Side-chain replacements in a nanobody against a Paenibacillus DUF2533 protein

The target is a DUF2533 domain-containing protein from Paenibacillus: MNVHEAITNHTRKQNAHLERFLELENEREAAIEEAIALCIAGEPFSVDAINAATDRINRHARNGISPTRVHVTPDMVREAARKKLK

The starting nanobody, numbered sequentially along its chain, is: EVQLVESGGGLVQPGGSLRLSCAASGFIFSISSMSWVRQAPGKGLEWVATISGLRGYTDYVDSVKGRFTISRDNAKKSLYLQMNSLRAEDTAVYYCAKIGYFSNGIYSRGQGTLVTVSS

The two are predicted to dock like this:
């Protein structure tokens, strides 16, 4: 493998790593959206799907250079919902 | 997936008006904060205006206050920017942007629509 091929392979791996991160981030954002919508409607909600996606994001970050995310609490969802209604 | 499609850009003379539209899909529009941002030729992104979800609170960069109005139609999943009293310095590509729920940054944006203000 020449130097050009090694550089191209490193770039391809990092791009794939970031593409996987974006997929996981999209899953987390969608779960947050659902929890907030339920909370606004006065219906029961859970943060479990949000934090499962958070855990996948954080495990993914152990294998490359990508962001991590904090876990979301029910109070964070309630505050976000309150601000949307305010 | 989040999709944002801007339209309504064009060539206009100084003092003129344009109305930009953005069609949104792939997320719950009504609870999302939405912004217009712009990029003048050779410059970085500049925030223009934000509108909150259900309450519809608005905020603007000082340079457009009194001239631009951000609005939304939650039933049509559409965001608008009414631009009046246009100036040459308003020339830019304008982007519709969705803001992340627990992030103060842009989560997604469209490909943009070009506004040119020239004599």
């Amino acid at each position: 493998m020449n130097v050009h091929e090694a550089i191209t392979n490193h770039t391809r791996k990092q791009n794939a790593h970031l593409e996987r991160f974006l997929e996981l981030e999209n899953e987390r954002e969608a779960a947050i959206e659902e929890a907030i919508a339920l909370c606004i409607a006065g219906e029961p909600f859970s943060v479990d799907a949000i934090n499962a996606a958070t855990d996948r994001i954080n495990r993914h970050a152990r294998n490359g250079i990508s962001p991590t995310r904090v876990h979301v609490t029910p109070d964070m969802v309630r505050e976000a919902a309150r601000k949307k209604l305010k | 997936e989040v999709q944002l499609v801007e339209s309504g850009g064009g060539l206009v003379q100084p003092g003129g008006s344009l109305r930009l539209s953005c069609a949104a899909s792939g997320f719950i529009f009504s609870i999302s904060s939405m912004s217009w941002v712009r990029q003048a030729p050779g410059k970085g992104l500049e925030w223009v205006a934000t509108i909150s979800g259900l309450r519809g609170y608005t905020d603007y960069v000082d340079s457009v206050k009194g001239r631009f109005t951000i609005s939304r139609d939650n039933a049509k999943k559409s965001l608008y920017l009414q631009m009046n009293s246009l100036r040459a310095e308003d020339t830019a590509v304008y982007y519709c942007a969705k803001i992340g729920y627990f992030s103060n940054g842009i989560y997604s944006r469209g490909q943009g629509t070009l506004v040119t203000v020239s004599s």

All structures and effects below are model predictions, and none has been checked at the bench.

The first mutant combines F102I and Y107W in CDR3. The binder's Phe102 rests on target Ile32, Val72, Met76 and Ala80, while its Tyr107 lies against target Glu25, Asn26 and Glu29. The predicted verdict on the pair is reduced binding, so both are dropped. No reliable pose emerges. Isoleucine may cover the hydrophobic patch less well, but the two effects cannot be separated.

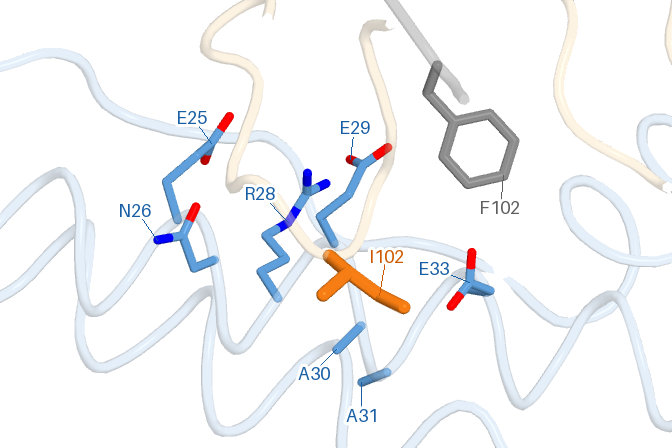
F102I is overlaid on the earlier pose near target Glu25, Asn26, Glu29 and Glu33, with the old side chain gray, the new one orange and target residues blue. Here and below, any dashes link polar atoms that lie close in one sampled model; some don't hold up in repeat predictions, and the text doesn't count them.

Y101W replaces a CDR3 tyrosine that touches target Glu29, Ile32, Glu33, Ile36 and Lys84 and hydrogen-bonds to Glu33. If it is made, predicted binding is comparable, and tyrosine stays. Tryptophan loses that bond but reaches target Ala80, and binder Lys98 gains a salt bridge to Glu33, so gains may offset losses.

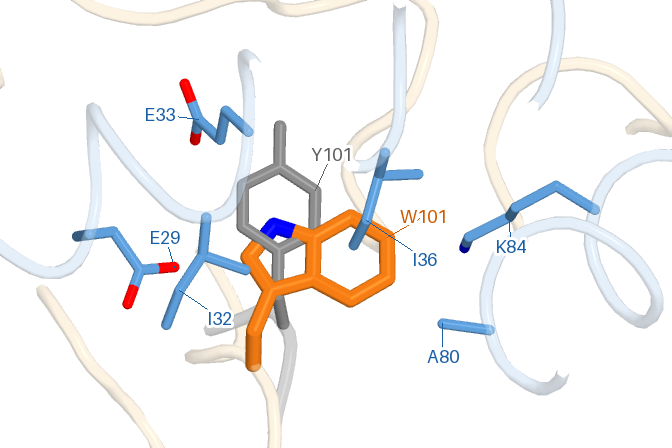
Y101W is shown with target Glu29, Ile32, Glu33, Ile36, Ala80 and Lys84.

Y107N removes the ring that contacts target Glu25, Asn26 and Glu29, along with its hydrogen bond to Asn26. The computed effect is strongly favorable, making this the best design so far. Asparagine touches only Glu29, and the contacts do not explain the gain.

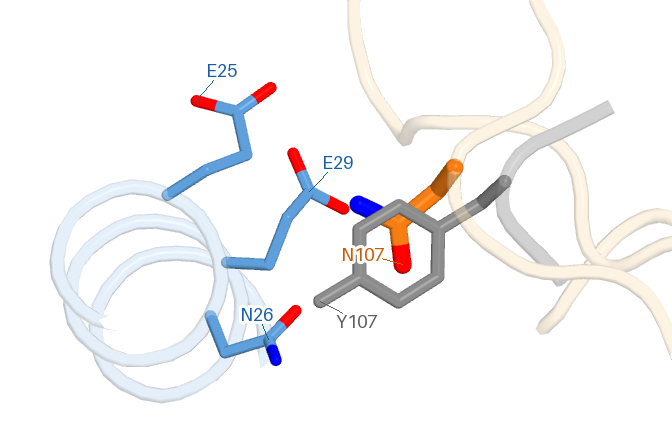
Y107N is shown with target Glu25, Asn26 and Glu29.

The next mutant pairs S33T, at a CDR1 serine with no steady target contact, with N107F, at the asparagine touching target Glu29. Grafting both onto the best design so far improves its modelled grip, and both are kept. Binder Thr33 grazes target Lys84, while Phe107 spreads over target Glu25, Asn26 and Glu29. This mutant alone cannot say which replacement helps.

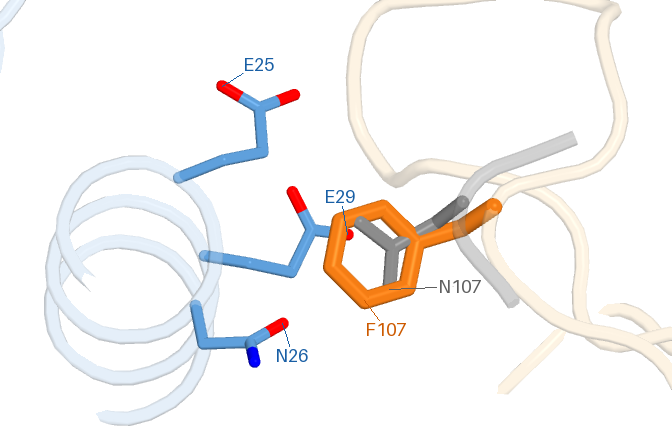
N107F is shown with target Glu25, Asn26 and Glu29.

I31A shortens a CDR1 residue that leans on target Ile40 and makes a backbone hydrogen bond to target Lys84. The predicted verdict is sharply reduced binding, so isoleucine stays. The model finds no dependable pose, plausibly because a methyl group is too short to preserve the hydrophobic contact.

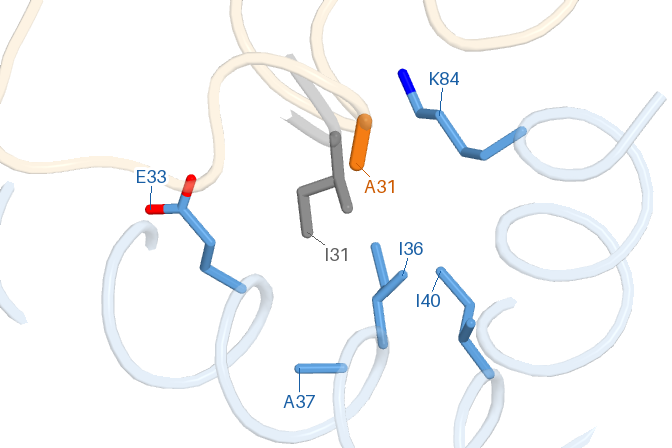
I31A is shown with target Glu33, Ile36, Ala37, Ile40 and Lys84.

N104D alters a CDR3 residue with no lasting target contact. With it, binding is expected to be poorer, and it is set aside. Aspartate finds no partner either, and binder Ile31 loses target Ile40. Longer-range repulsion from the target's glutamates is possible, though no direct contact shows it.

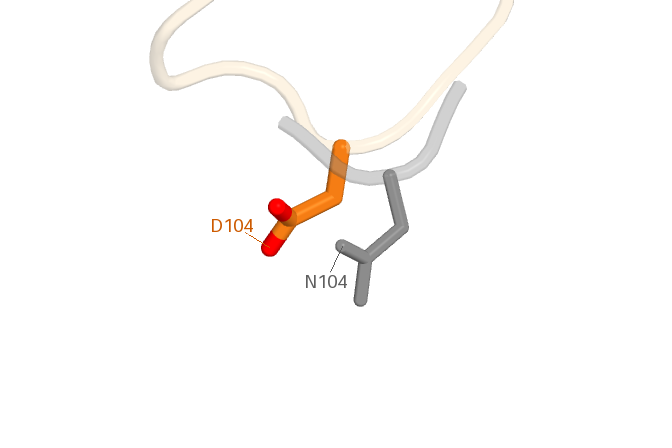
N104D is shown with no target residue close enough to draw.

Another mutant combines N104D, at that same noncontacting position, with F107N, which removes the ring lying on target Glu25, Asn26 and Glu29. The computed effect is strongly unfavorable, and neither is kept. There is no trustworthy pose to inspect. The drop exceeds that for N104D alone, suggesting that the ring matters when aspartate is present.

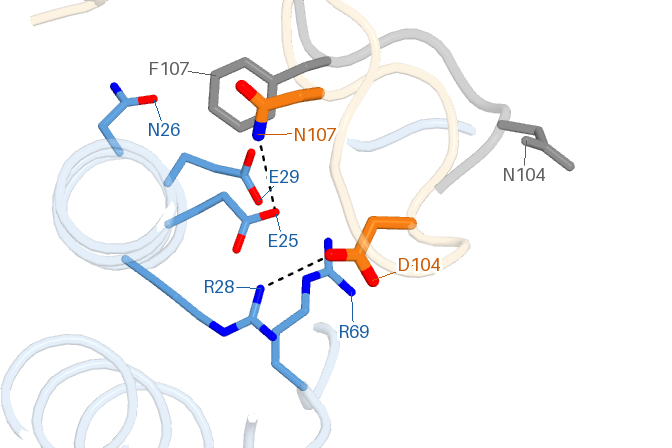
F107N and N104D are shown with target Glu25, Asn26, Arg28, Glu29 and Arg69.

I28N changes a CDR1 residue that meets target Glu33 through packing and a backbone hydrogen bond. Adding it to the best design so far greatly loosens the predicted grip, so isoleucine remains. Asparagine keeps both contacts, though binder Ile31 slips off target Ile40. That seems too little to explain so large a loss.

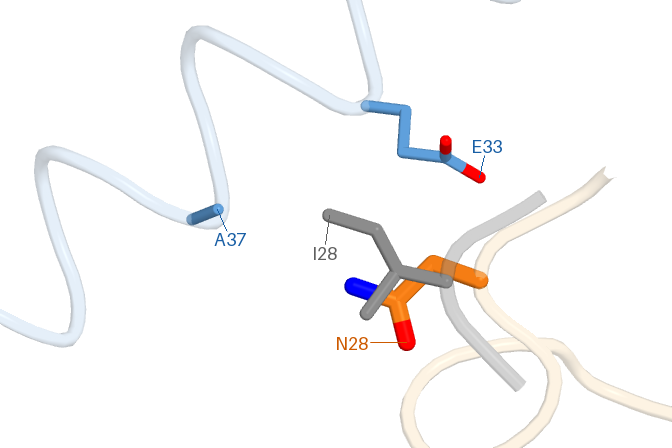
I28N is shown with target Glu33 and Ala37.

F107N now comes alone, again removing the ring from target Glu25, Asn26 and Glu29. The modelled verdict is essentially unchanged binding, and phenylalanine stays. Asparagine touches only Glu29. Since the ring is dispensable here, S33T probably supplies much of the earlier paired gain. Binder Ile31 also loses target Ile40, so losing that contact is not always costly.

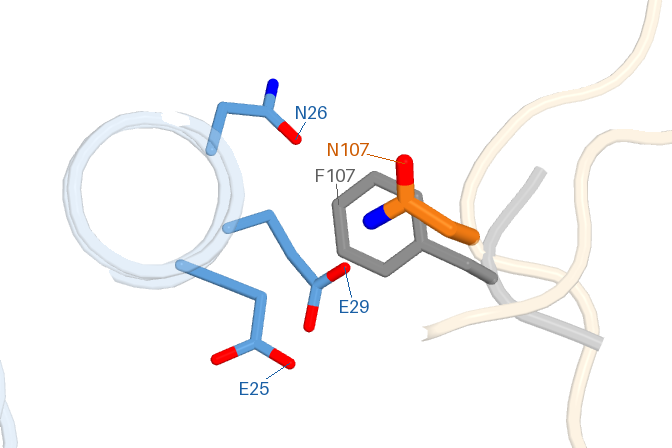
F107N is shown with target Glu25, Asn26 and Glu29.

L54V and G100L come together. Leu54 in CDR2 sits against target Ile40 and Lys84, and Gly100 in CDR3 just brushes target Glu29. If both are made, binding is expected to be much poorer, so neither is retained. Valine keeps only Lys84, while the new leucine contacts target Glu25 and Glu29. Binder Phe107 loses target Glu25 and Asn26, and binder Tyr101 loses its hydrogen bond to target Glu33. Lost CDR2 packing, crowding in CDR3 or both could be responsible.

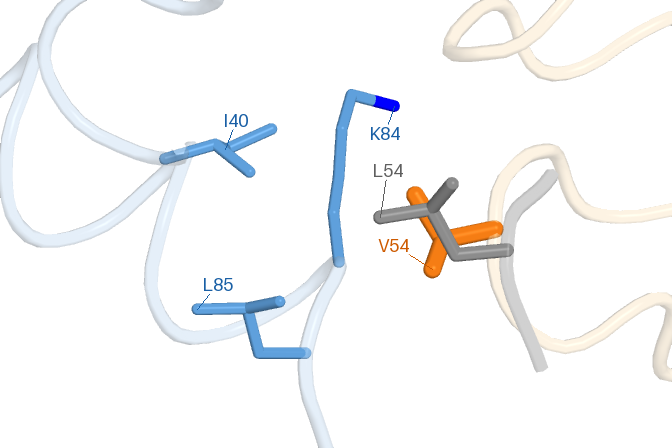
L54V is shown with target Ile40, Lys84 and Leu85.

Y101F takes the hydroxyl off the tyrosine that hydrogen-bonds to target Glu33. The predicted effect is unfavorable, and tyrosine stays. The ring keeps its packing partners, but that bond is gone. Because tryptophan loses it without penalty, the likelier problem is losing a polar group without adding contact area.

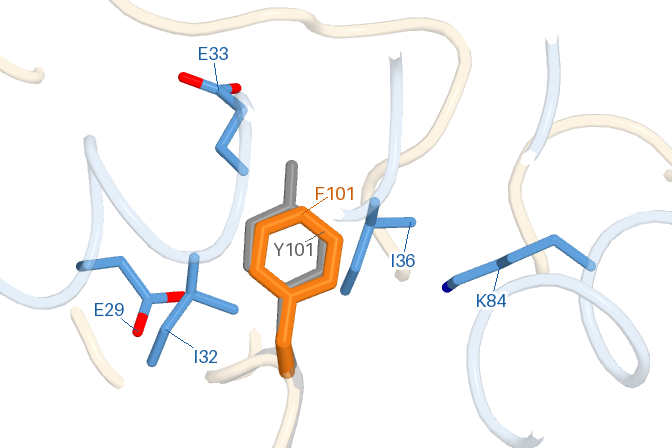
Y101F is shown with target Glu29, Ile32, Glu33, Ile36 and Lys84.

I31V trims one carbon from the side chain touching target Ile40. Putting it into the best design so far greatly weakens the computed grip, and it is discarded. As with alanine, no reliable pose results, which suggests that this position needs isoleucine's reach as well as its hydrophobicity.

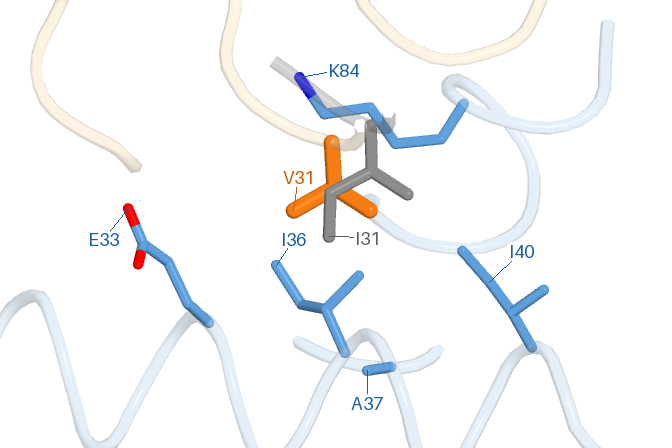
I31V is shown with target Glu33, Ile36, Ala37, Ile40 and Lys84.

Y57H replaces a CDR2 tyrosine that only skims target Lys86. The predicted verdict is improved binding, and histidine is carried forward. It hydrogen-bonds to the Lys86 backbone, while binder Ile31 picks up target Ala37. The smaller ring probably places a polar atom where the end of the target chain can use it.

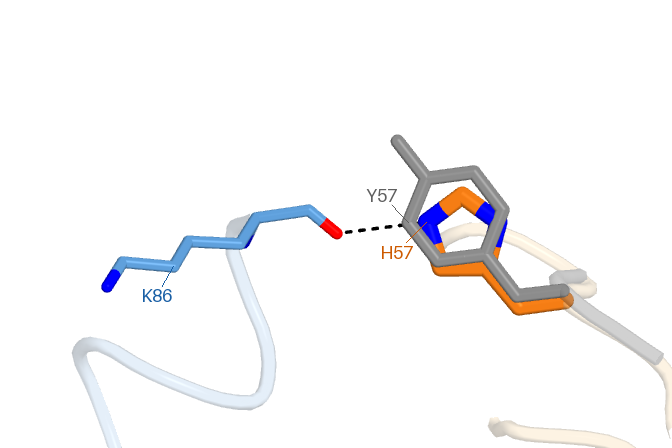
Y57H is shown with target Lys86.

Y101E puts an acid in place of the ring spanning target Glu29, Ile32, Glu33, Ile36 and Lys84. With this replacement, binding is expected to be comparable, and tyrosine is retained. Glutamate still contacts Glu29, Ile32 and Ile36 and forms a salt bridge with Lys84, which may balance repulsion from the two nearby target glutamates.

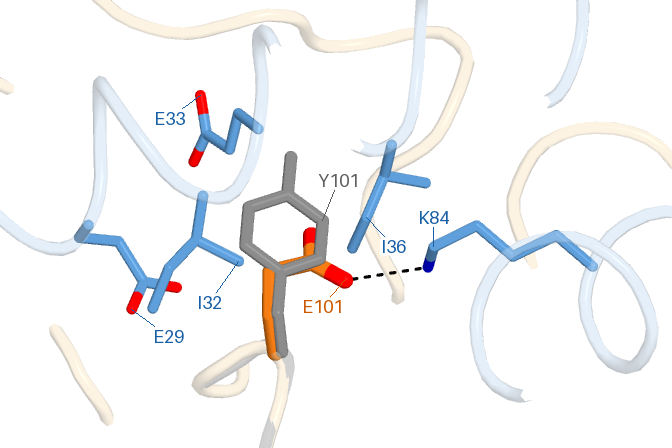
Y101E is shown with target Glu29, Ile32, Glu33, Ile36 and Lys84.

I28D introduces an acid where isoleucine lies against target Glu33. The computed effect is strongly unfavorable, so it is dropped. The model cannot place this mutant with confidence, but repulsion between neighboring carboxylates is a reasonable guess.

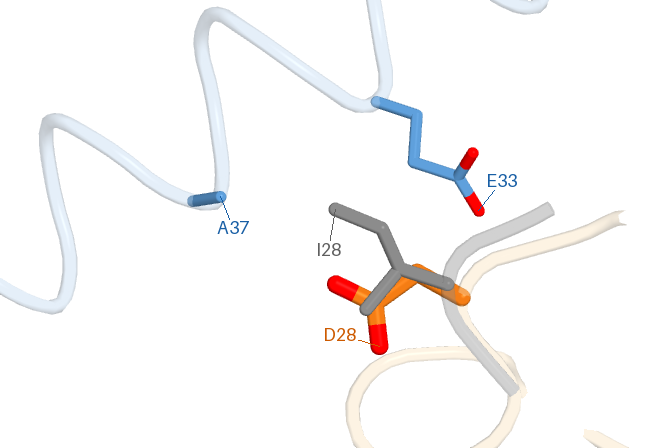
I28D is shown with target Glu33 and Ala37.

I28N returns at that same contact with target Glu33, now with His57 in the binder. Grafting it on leaves the predicted grip about unchanged, and isoleucine stays. Asparagine preserves the packing and backbone bond, while binder Ile31 loses target Ala37 but keeps Ile40. His57 may make the interface more forgiving of this replacement.

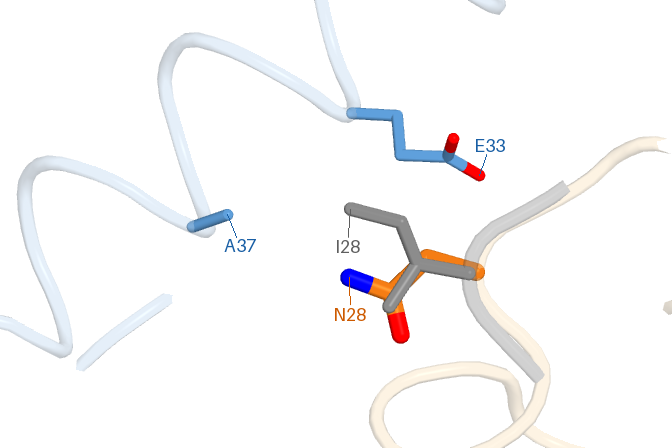
I28N is shown beside target Glu33 and Ala37.

The best design overall carries S33T, Y57H and Y107F, and is predicted to bind far better than the start, with a confidently modelled interface: EVQLVESGGGLVQPGGSLRLSCAASGFIFSISTMSWVRQAPGKGLEWVATISGLRGHTDYVDSVKGRFTISRDNAKKSLYLQMNSLRAEDTAVYYCAKIGYFSNGIFSRGQGTLVTVSS

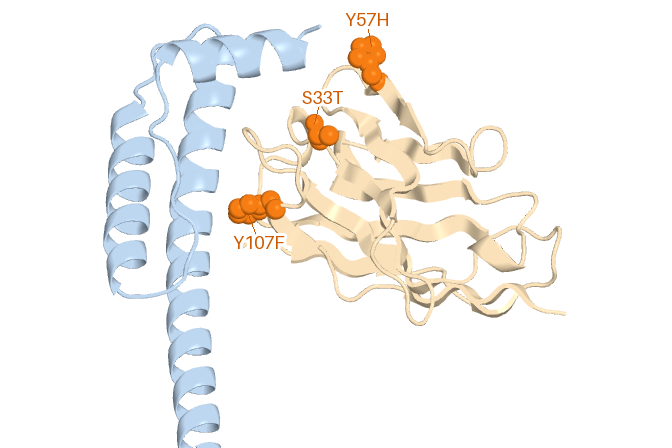
The final complex is shown with the target pale blue, the binder pale orange and side chains that differ from the start as orange spheres.

The predictions favor a binder that covers the target's hydrophobic helical surface and pairs with the polar groups around it. In CDR1 and CDR2, that means a full-length isoleucine at 31 against target Ala37 and Ile40, histidine at 57 for the target's Lys86 backbone, and probably threonine at 33. Binder Leu54 contacts target Ile40 and Lys84, and binder Arg55 holds target Leu85 and Lys86, though neither is probed alone.

In CDR3, Phe102 covers the patch around target Ile32 and Met76, and Lys98 pairs with target Glu29, again without separate tests. Binder position 101 accepts tyrosine, tryptophan or glutamate, all of which combine packing with a polar group, while 107 does well with phenylalanine or asparagine. The predictions argue against shortening binder residue 31, acids at 28 or 104, phenylalanine at 101, tyrosine at 107, and the pairs L54V with G100L and F102I with Y107W. Isoleucine is the safer choice at 28, where tolerance of asparagine depends on the rest of the binder.